The target was a YD repeat-containing protein from Antricoccus suffuscus.

Target sequence: MRTADTDATYYRTAATMAYPCGRLLRVTDDGTLAVYDQQQWRALGRAADVPDGAHAITAREASERVGQNA

Starting minibinder sequence: SLKNLKELTKALYENAIIMGKDEMIKFFKKLAKLAKGEKRIKKAVEKFLKKIENAPEKEMSKIRKSSKKFSKKVLKEVEKLMN

Structure prediction before any mutation:
Amino acid sequence: MRTADTDATYYRTAATMAYPCGRLLRVTDDGTLAVYDQQQWRALGRAADVPDGAHAITAREASERVGQNA
Amino acid sequence: SLKNLKELTKALYENAIIMGKDEMIKFFKKLAKLAKGEKRIKKAVEKFLKKIENAPEKEMSKIRKSSKKFSKKVLKEVEKLMN
Repeated sequence: MRTADTDATYYRTAATMAYPCGRLLRVTDDGTLAVYDQQQWRALGRAADVPDGAHAITAREASERVGQNA
Repeated sequence: SLKNLKELTKALYENAIIMGKDEMIKFFKKLAKLAKGEKRIKKAVEKFLKKIENAPEKEMSKIRKSSKKFSKKVLKEVEKLMN
């Protein structure tokens, strides 16, 4: 069963002056883009695009980033 | 300073598509403050800020795309002033 691996794809955006460690993103299998903000995933909708400088990360890496921000 | 305005505008350009409404409002207020010495840029930033403040949530996808385009124009103006 591969539902956990295909339920979401995680990304980290490029560092900027405003976001020195980048932003954490999630795209769920229904195509919904969310950004991790204020200890919550904030949905942006299906029309939202992943920013050009973002790169894919593992679910484990995403979980570690969530724990650091908790 | 023009350097800080440039860097913050670059951050807007790269992140606009993933910003929430309240986050974007705060960001544009900061841009307006940094543009204090540049009347034309400040006025344009404040005009766009009003557009964001007045936008219903259903229009925010368009606003995010427009913000990215706006930030590119601001970057061009800032680079011109730095030369």

No experiments stand behind these structures or binding outcomes; all are computed predictions.

The first variant made the change E23->R in binder helix 2. E23 hydrogen-bonded to target Y19 and formed salt bridges with target R23 and R42, near the like-charged D37. Versus the starting design, the variant was predicted to bind worse. It could not be placed reliably on the target, perhaps because a positive charge now faced two arginines. The start remained the template, the best design so far and the base for the next change.

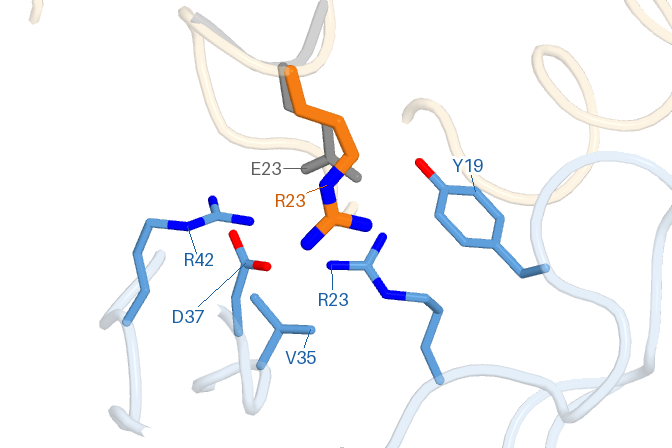
E23->R, overlaid on the earlier pose, near target Y19, R23 and R42, with the old side chain gray, the new one orange and target residues blue. Each close-up shows one of several predicted models, with close polar atoms joined by dashes; the discussion ignores those that don't recur across predictions.

A11->S altered a helix 1 alanine that rested against target T16. The predicted effect on binding was favorable. Serine hydrogen-bonded to T16 and to the backbone of target M17 and A18, and also packed against A18. Its small hydroxyl probably satisfied polar groups that a methyl could not. S11 entered the template.

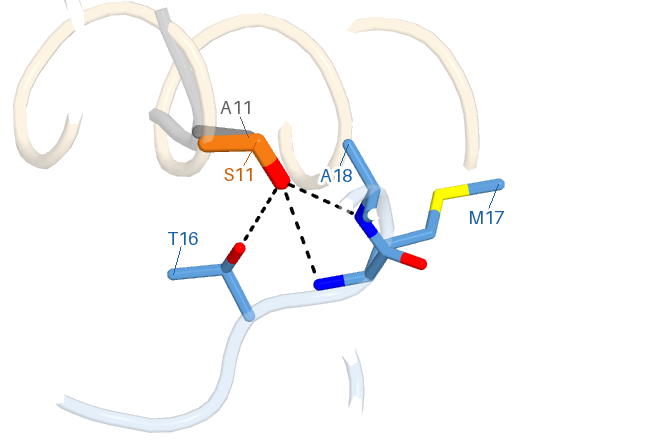
A11->S beside target T16, M17 and A18.

N15->D put a charge on a helix 1 residue that lay against target Y19. The calculation suggested poorer binding. No dependable pose emerged; since the two side chains are similar in shape, the added charge or the lost hydrogen-bond donor was the likely cause.

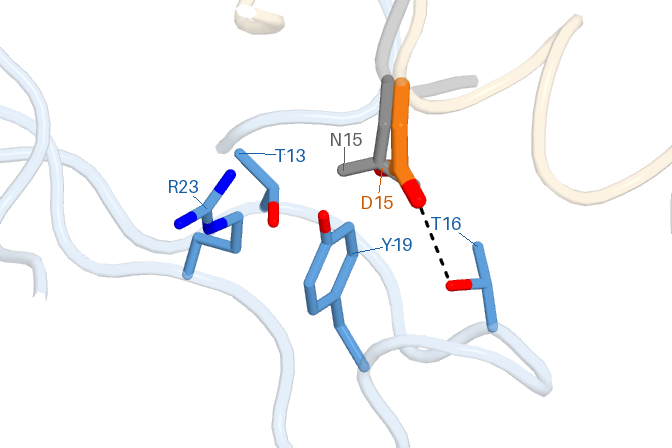
N15->D among target T13, T16, Y19 and R23.

E23->D shortened the binder acid that reached target Y19, R23 and R42. The variant was expected to come out behind the template. Its placement was uncertain, but charge alone was apparently insufficient without glutamate's extra reach.

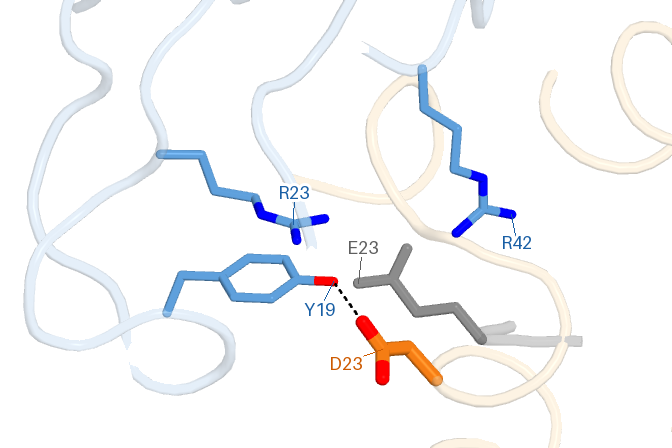
E23->D facing target Y19, R23 and R42.

L8->F enlarged a helix 1 residue that only grazed target M17 and A18. Compared with the template, it was predicted to bind about equally well. The ring packed against both residues, yet the added contact brought no evident benefit, and L8 stayed.

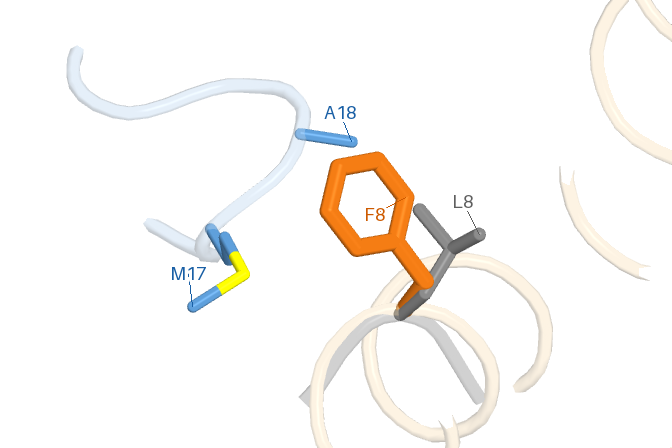
L8->F next to target M17 and A18.

K68->I replaced a helix 4 lysine in marginal contact with target D52. The modelled effect was unfavorable. No trustworthy complex was obtained. A positive charge near D52 may have helped even without close pairing, or isoleucine may have suited this helix poorly.

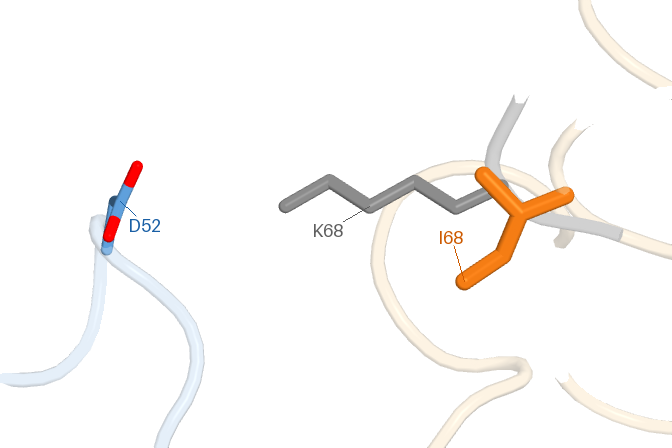
K68->I near target D52.

S61->R, also in helix 4, lengthened a side chain that scarcely reached target D49. Modelling pointed to better binding. Arginine formed a salt bridge with D49 and lay against target R46, so its length and charge probably both mattered. Elsewhere, binder R64 gained a hydrogen bond to the backbone of target L44, while binder I18 lost its packing on that leucine. R61 joined S11 in the template.

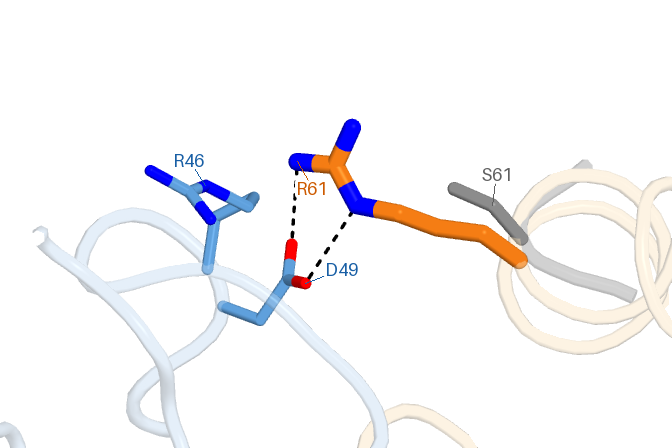
S61->R with target R46 and D49.

N15->D was tried on this template, where the asparagine hydrogen-bonded to target T16 and leaned on Y19. The prediction put it behind the template. Aspartate kept both contacts and added packing on T16, and binder L8 settled against target M17. However, binder S11 lost its bond to the M17 backbone and its packing on A18, so part of the cost may have fallen on this neighbor.

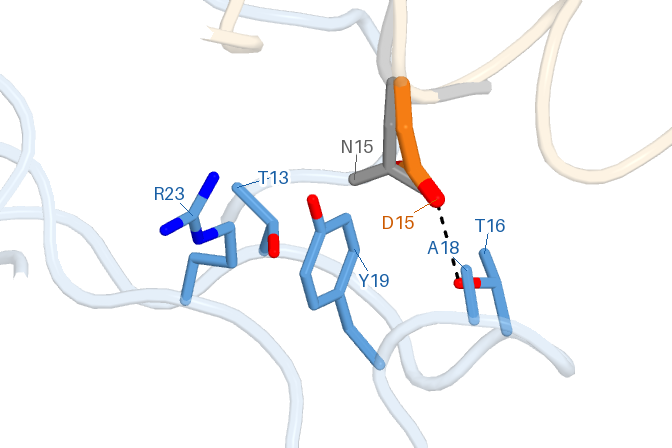
N15->D with target T13, T16, A18, Y19 and R23.

R61->I exchanged the binder arginine that contacted target R46 and D49 for a branched hydrophobic residue. Against the template, it was computed to bind worse. Isoleucine merely brushed target L44 and R46. Binder I18 regained its packing on L44, which apparently did not make up for the missing salt bridge.

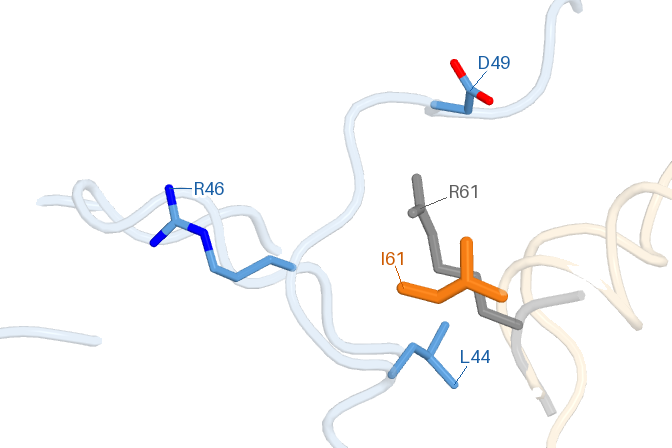
R61->I near target L44, R46 and D49.

N15->R placed a long cation where the binder's asparagine met target T16 and Y19. The predicted effect was strongly unfavorable. The variant had no reliable binding pose; crowding and repulsion from target R23 were both plausible reasons.

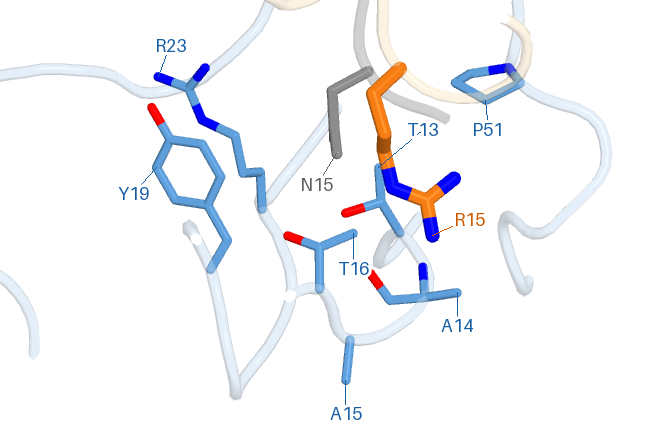
N15->R amid target residues including T16, Y19, R23 and P51.

E23->M substituted a nonpolar chain for the binder carboxylate that engaged target Y19, R23 and R42. The calculation suggested much poorer binding. No convincing complex formed in the model, presumably because methionine offered length without the salt bridges or a comparable hydrogen bond.

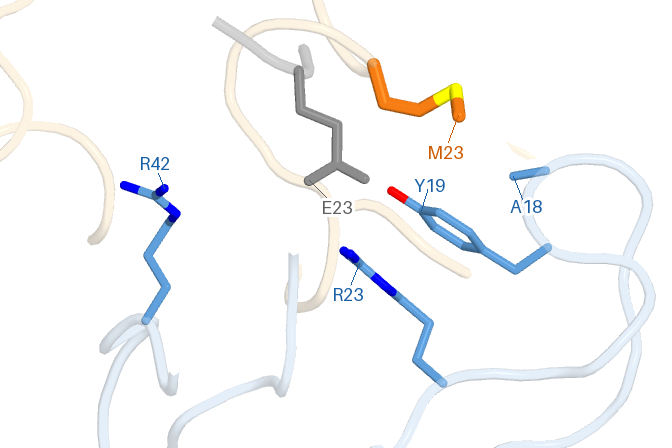
E23->M beside target A18, Y19, R23 and R42.

F27->P replaced a helix 2 aromatic ring that sat against target A18. The variant was expected to trail the template. Proline made no persistent target contact, and binder E23 lost its hydrogen bond to target Y19, although the backbone of binder I18 gained one to target R23. Proline lacks a backbone NH and may have distorted the helix, an effect this variant could not separate from loss of the ring.

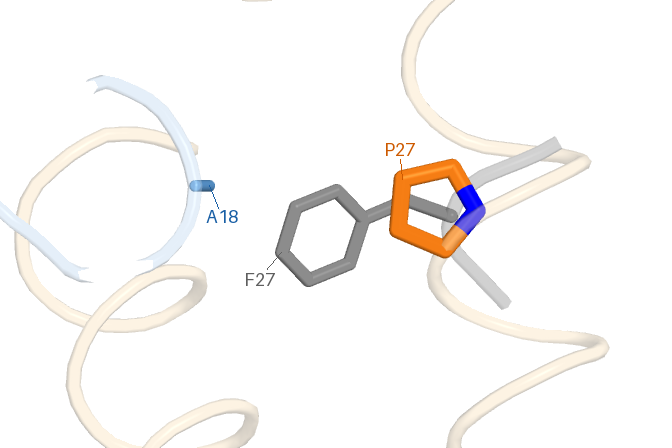
F27->P next to target A18.

G20->D added an acid in a binder loop, where glycine lightly touched target R42 and L44. Relative to the template, predicted binding was about the same. Aspartate sat near the like-charged target D37, and binder E23 lost its salt bridge with R42. These contacts did not explain the absence of a penalty. G20 was retained.

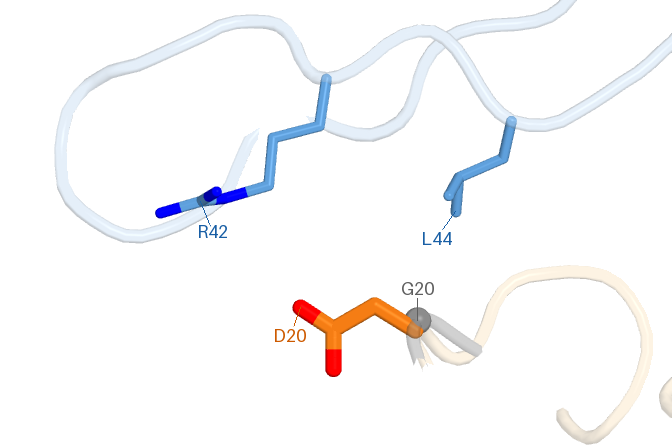
G20->D near target R42 and L44.

I17->T changed a binder loop residue that packed against target D49 and P51. The computed effect was strongly favorable. Threonine still lay against D49 and now hydrogen-bonded to its backbone. Binder I18 gained packing on target V35, while binder E23 lost its salt bridge with target R42. The smaller, polar side chain probably anchored the loop and helped seat I18. T17 was carried forward with S11 and R61.

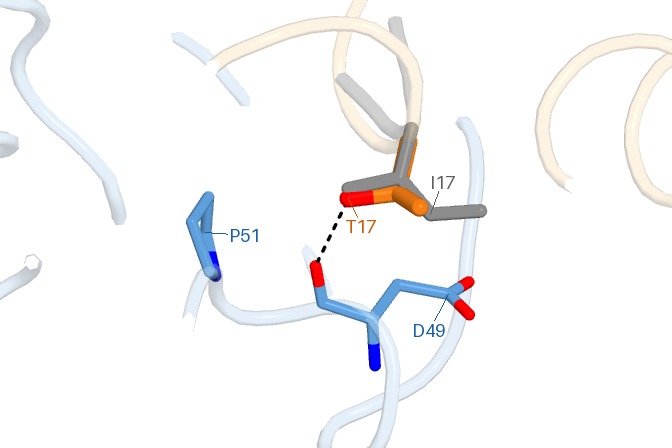
I17->T with target D49 and P51.

G20->S gave a small polar side chain to the loop glycine, which now only skimmed target L44. Modelling suggested essentially unchanged binding. Serine touched L44 just as faintly, and binder E23 lost its hydrogen bond to target Y19. Position 20 seemed peripheral, and the template kept glycine.

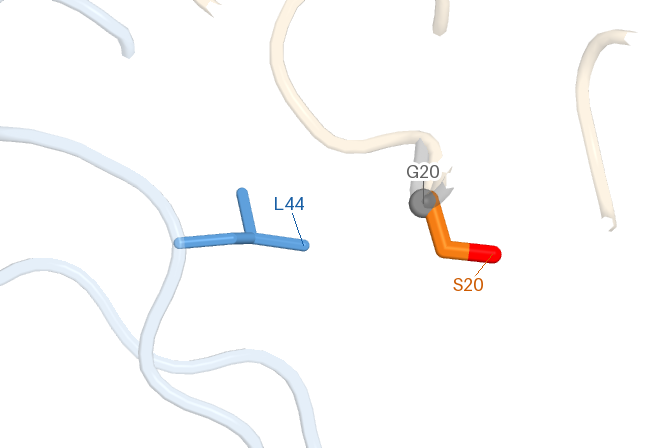
G20->S beside target L44.

N15->D was made in the T17 template, where the asparagine rested on target Y19. It was predicted to fall behind the template. Aspartate had only glancing contacts with target T13, T16, Y19 and R23. Since both aspartate and arginine had fared worse, the site appeared to prefer a compact neutral amide.

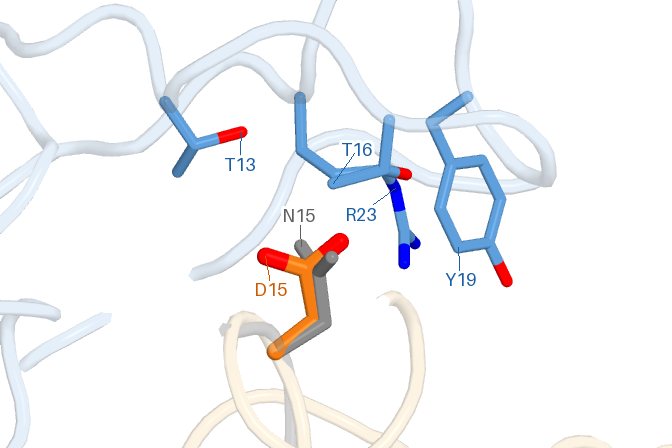
N15->D near target T13, T16, Y19 and R23.

E23->Q neutralized the binder glutamate, which at this stage bonded to target Y19 and R23. Versus the template, it was predicted to bind worse. Glutamine hardly engaged either residue, and binder S11 lost its hydrogen bond to target T16, though the binder's I18 backbone gained one to target R23. Taken with E23->D, this implied that the position needed both charge and length.

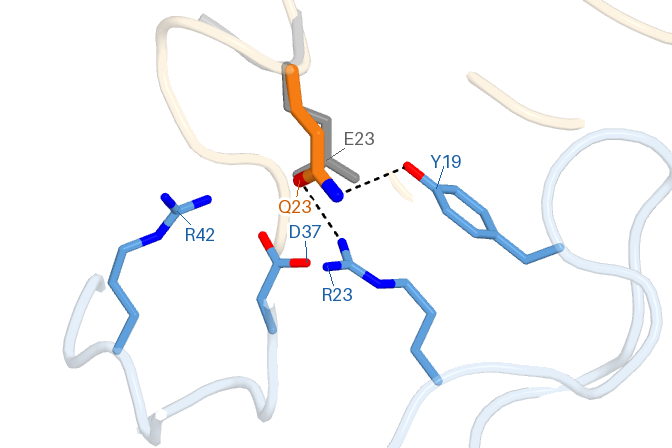
E23->Q facing target Y19, R23, D37 and R42.

K68->R kept the positive charge of the helix 4 lysine at the fringe of target D52. No appreciable effect on binding was predicted. Arginine formed a salt bridge with D52, but the cost of shedding water and fixing a flexible side chain may have offset it. K68 stayed.

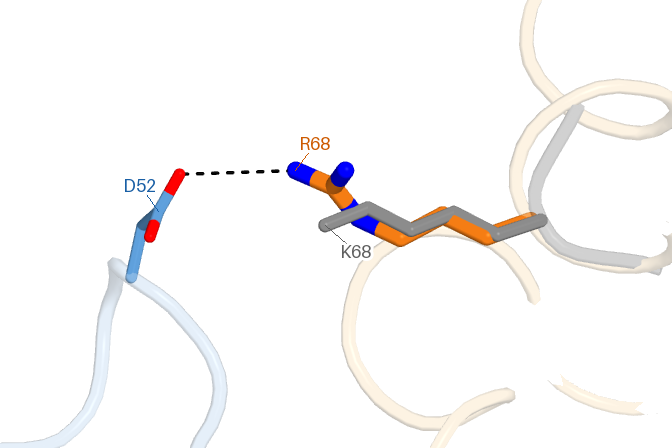
K68->R beside target D52.

The best design overall was A11->S + I17->T + S61->R. It was predicted to bind far better than the start, and its interface was modelled with confidence.

Final sequence: SLKNLKELTKSLYENATIMGKDEMIKFFKKLAKLAKGEKRIKKAVEKFLKKIENAPEKEMRKIRKSSKKFSKKVLKEVEKLMN

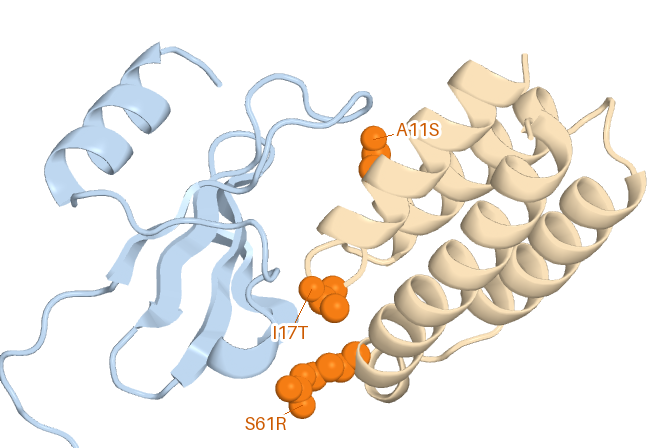
The whole final complex, with the target pale blue, the binder pale orange and the side chains that differ from the start as orange spheres.

The predictions favored small hydroxyl side chains where the target offered backbone partners: serine at binder position 11 for target M17 and A18, and threonine at 17 for target D49. They also favored long, charged side chains that reached an opposite charge, namely glutamate at binder position 23 for target R23 and arginine at 61 for target D49. Neutral asparagine was preferred at binder position 15, against target Y19, and phenylalanine over proline at 27, against target A18. Binder I18 packed among target R23, L25, V35 and P51, but like the binder's other contacting residues E7, E14 and R64, it was never varied.

The predictions argued against a charge at binder position 15, a shortened, neutral or positive residue at 23, proline at 27, and isoleucine in place of the cations at 61 and 68. A larger ring at 8, aspartate or serine at 20, and arginine at 68 were tolerated without gain, so an added contact did not by itself mean better predicted binding.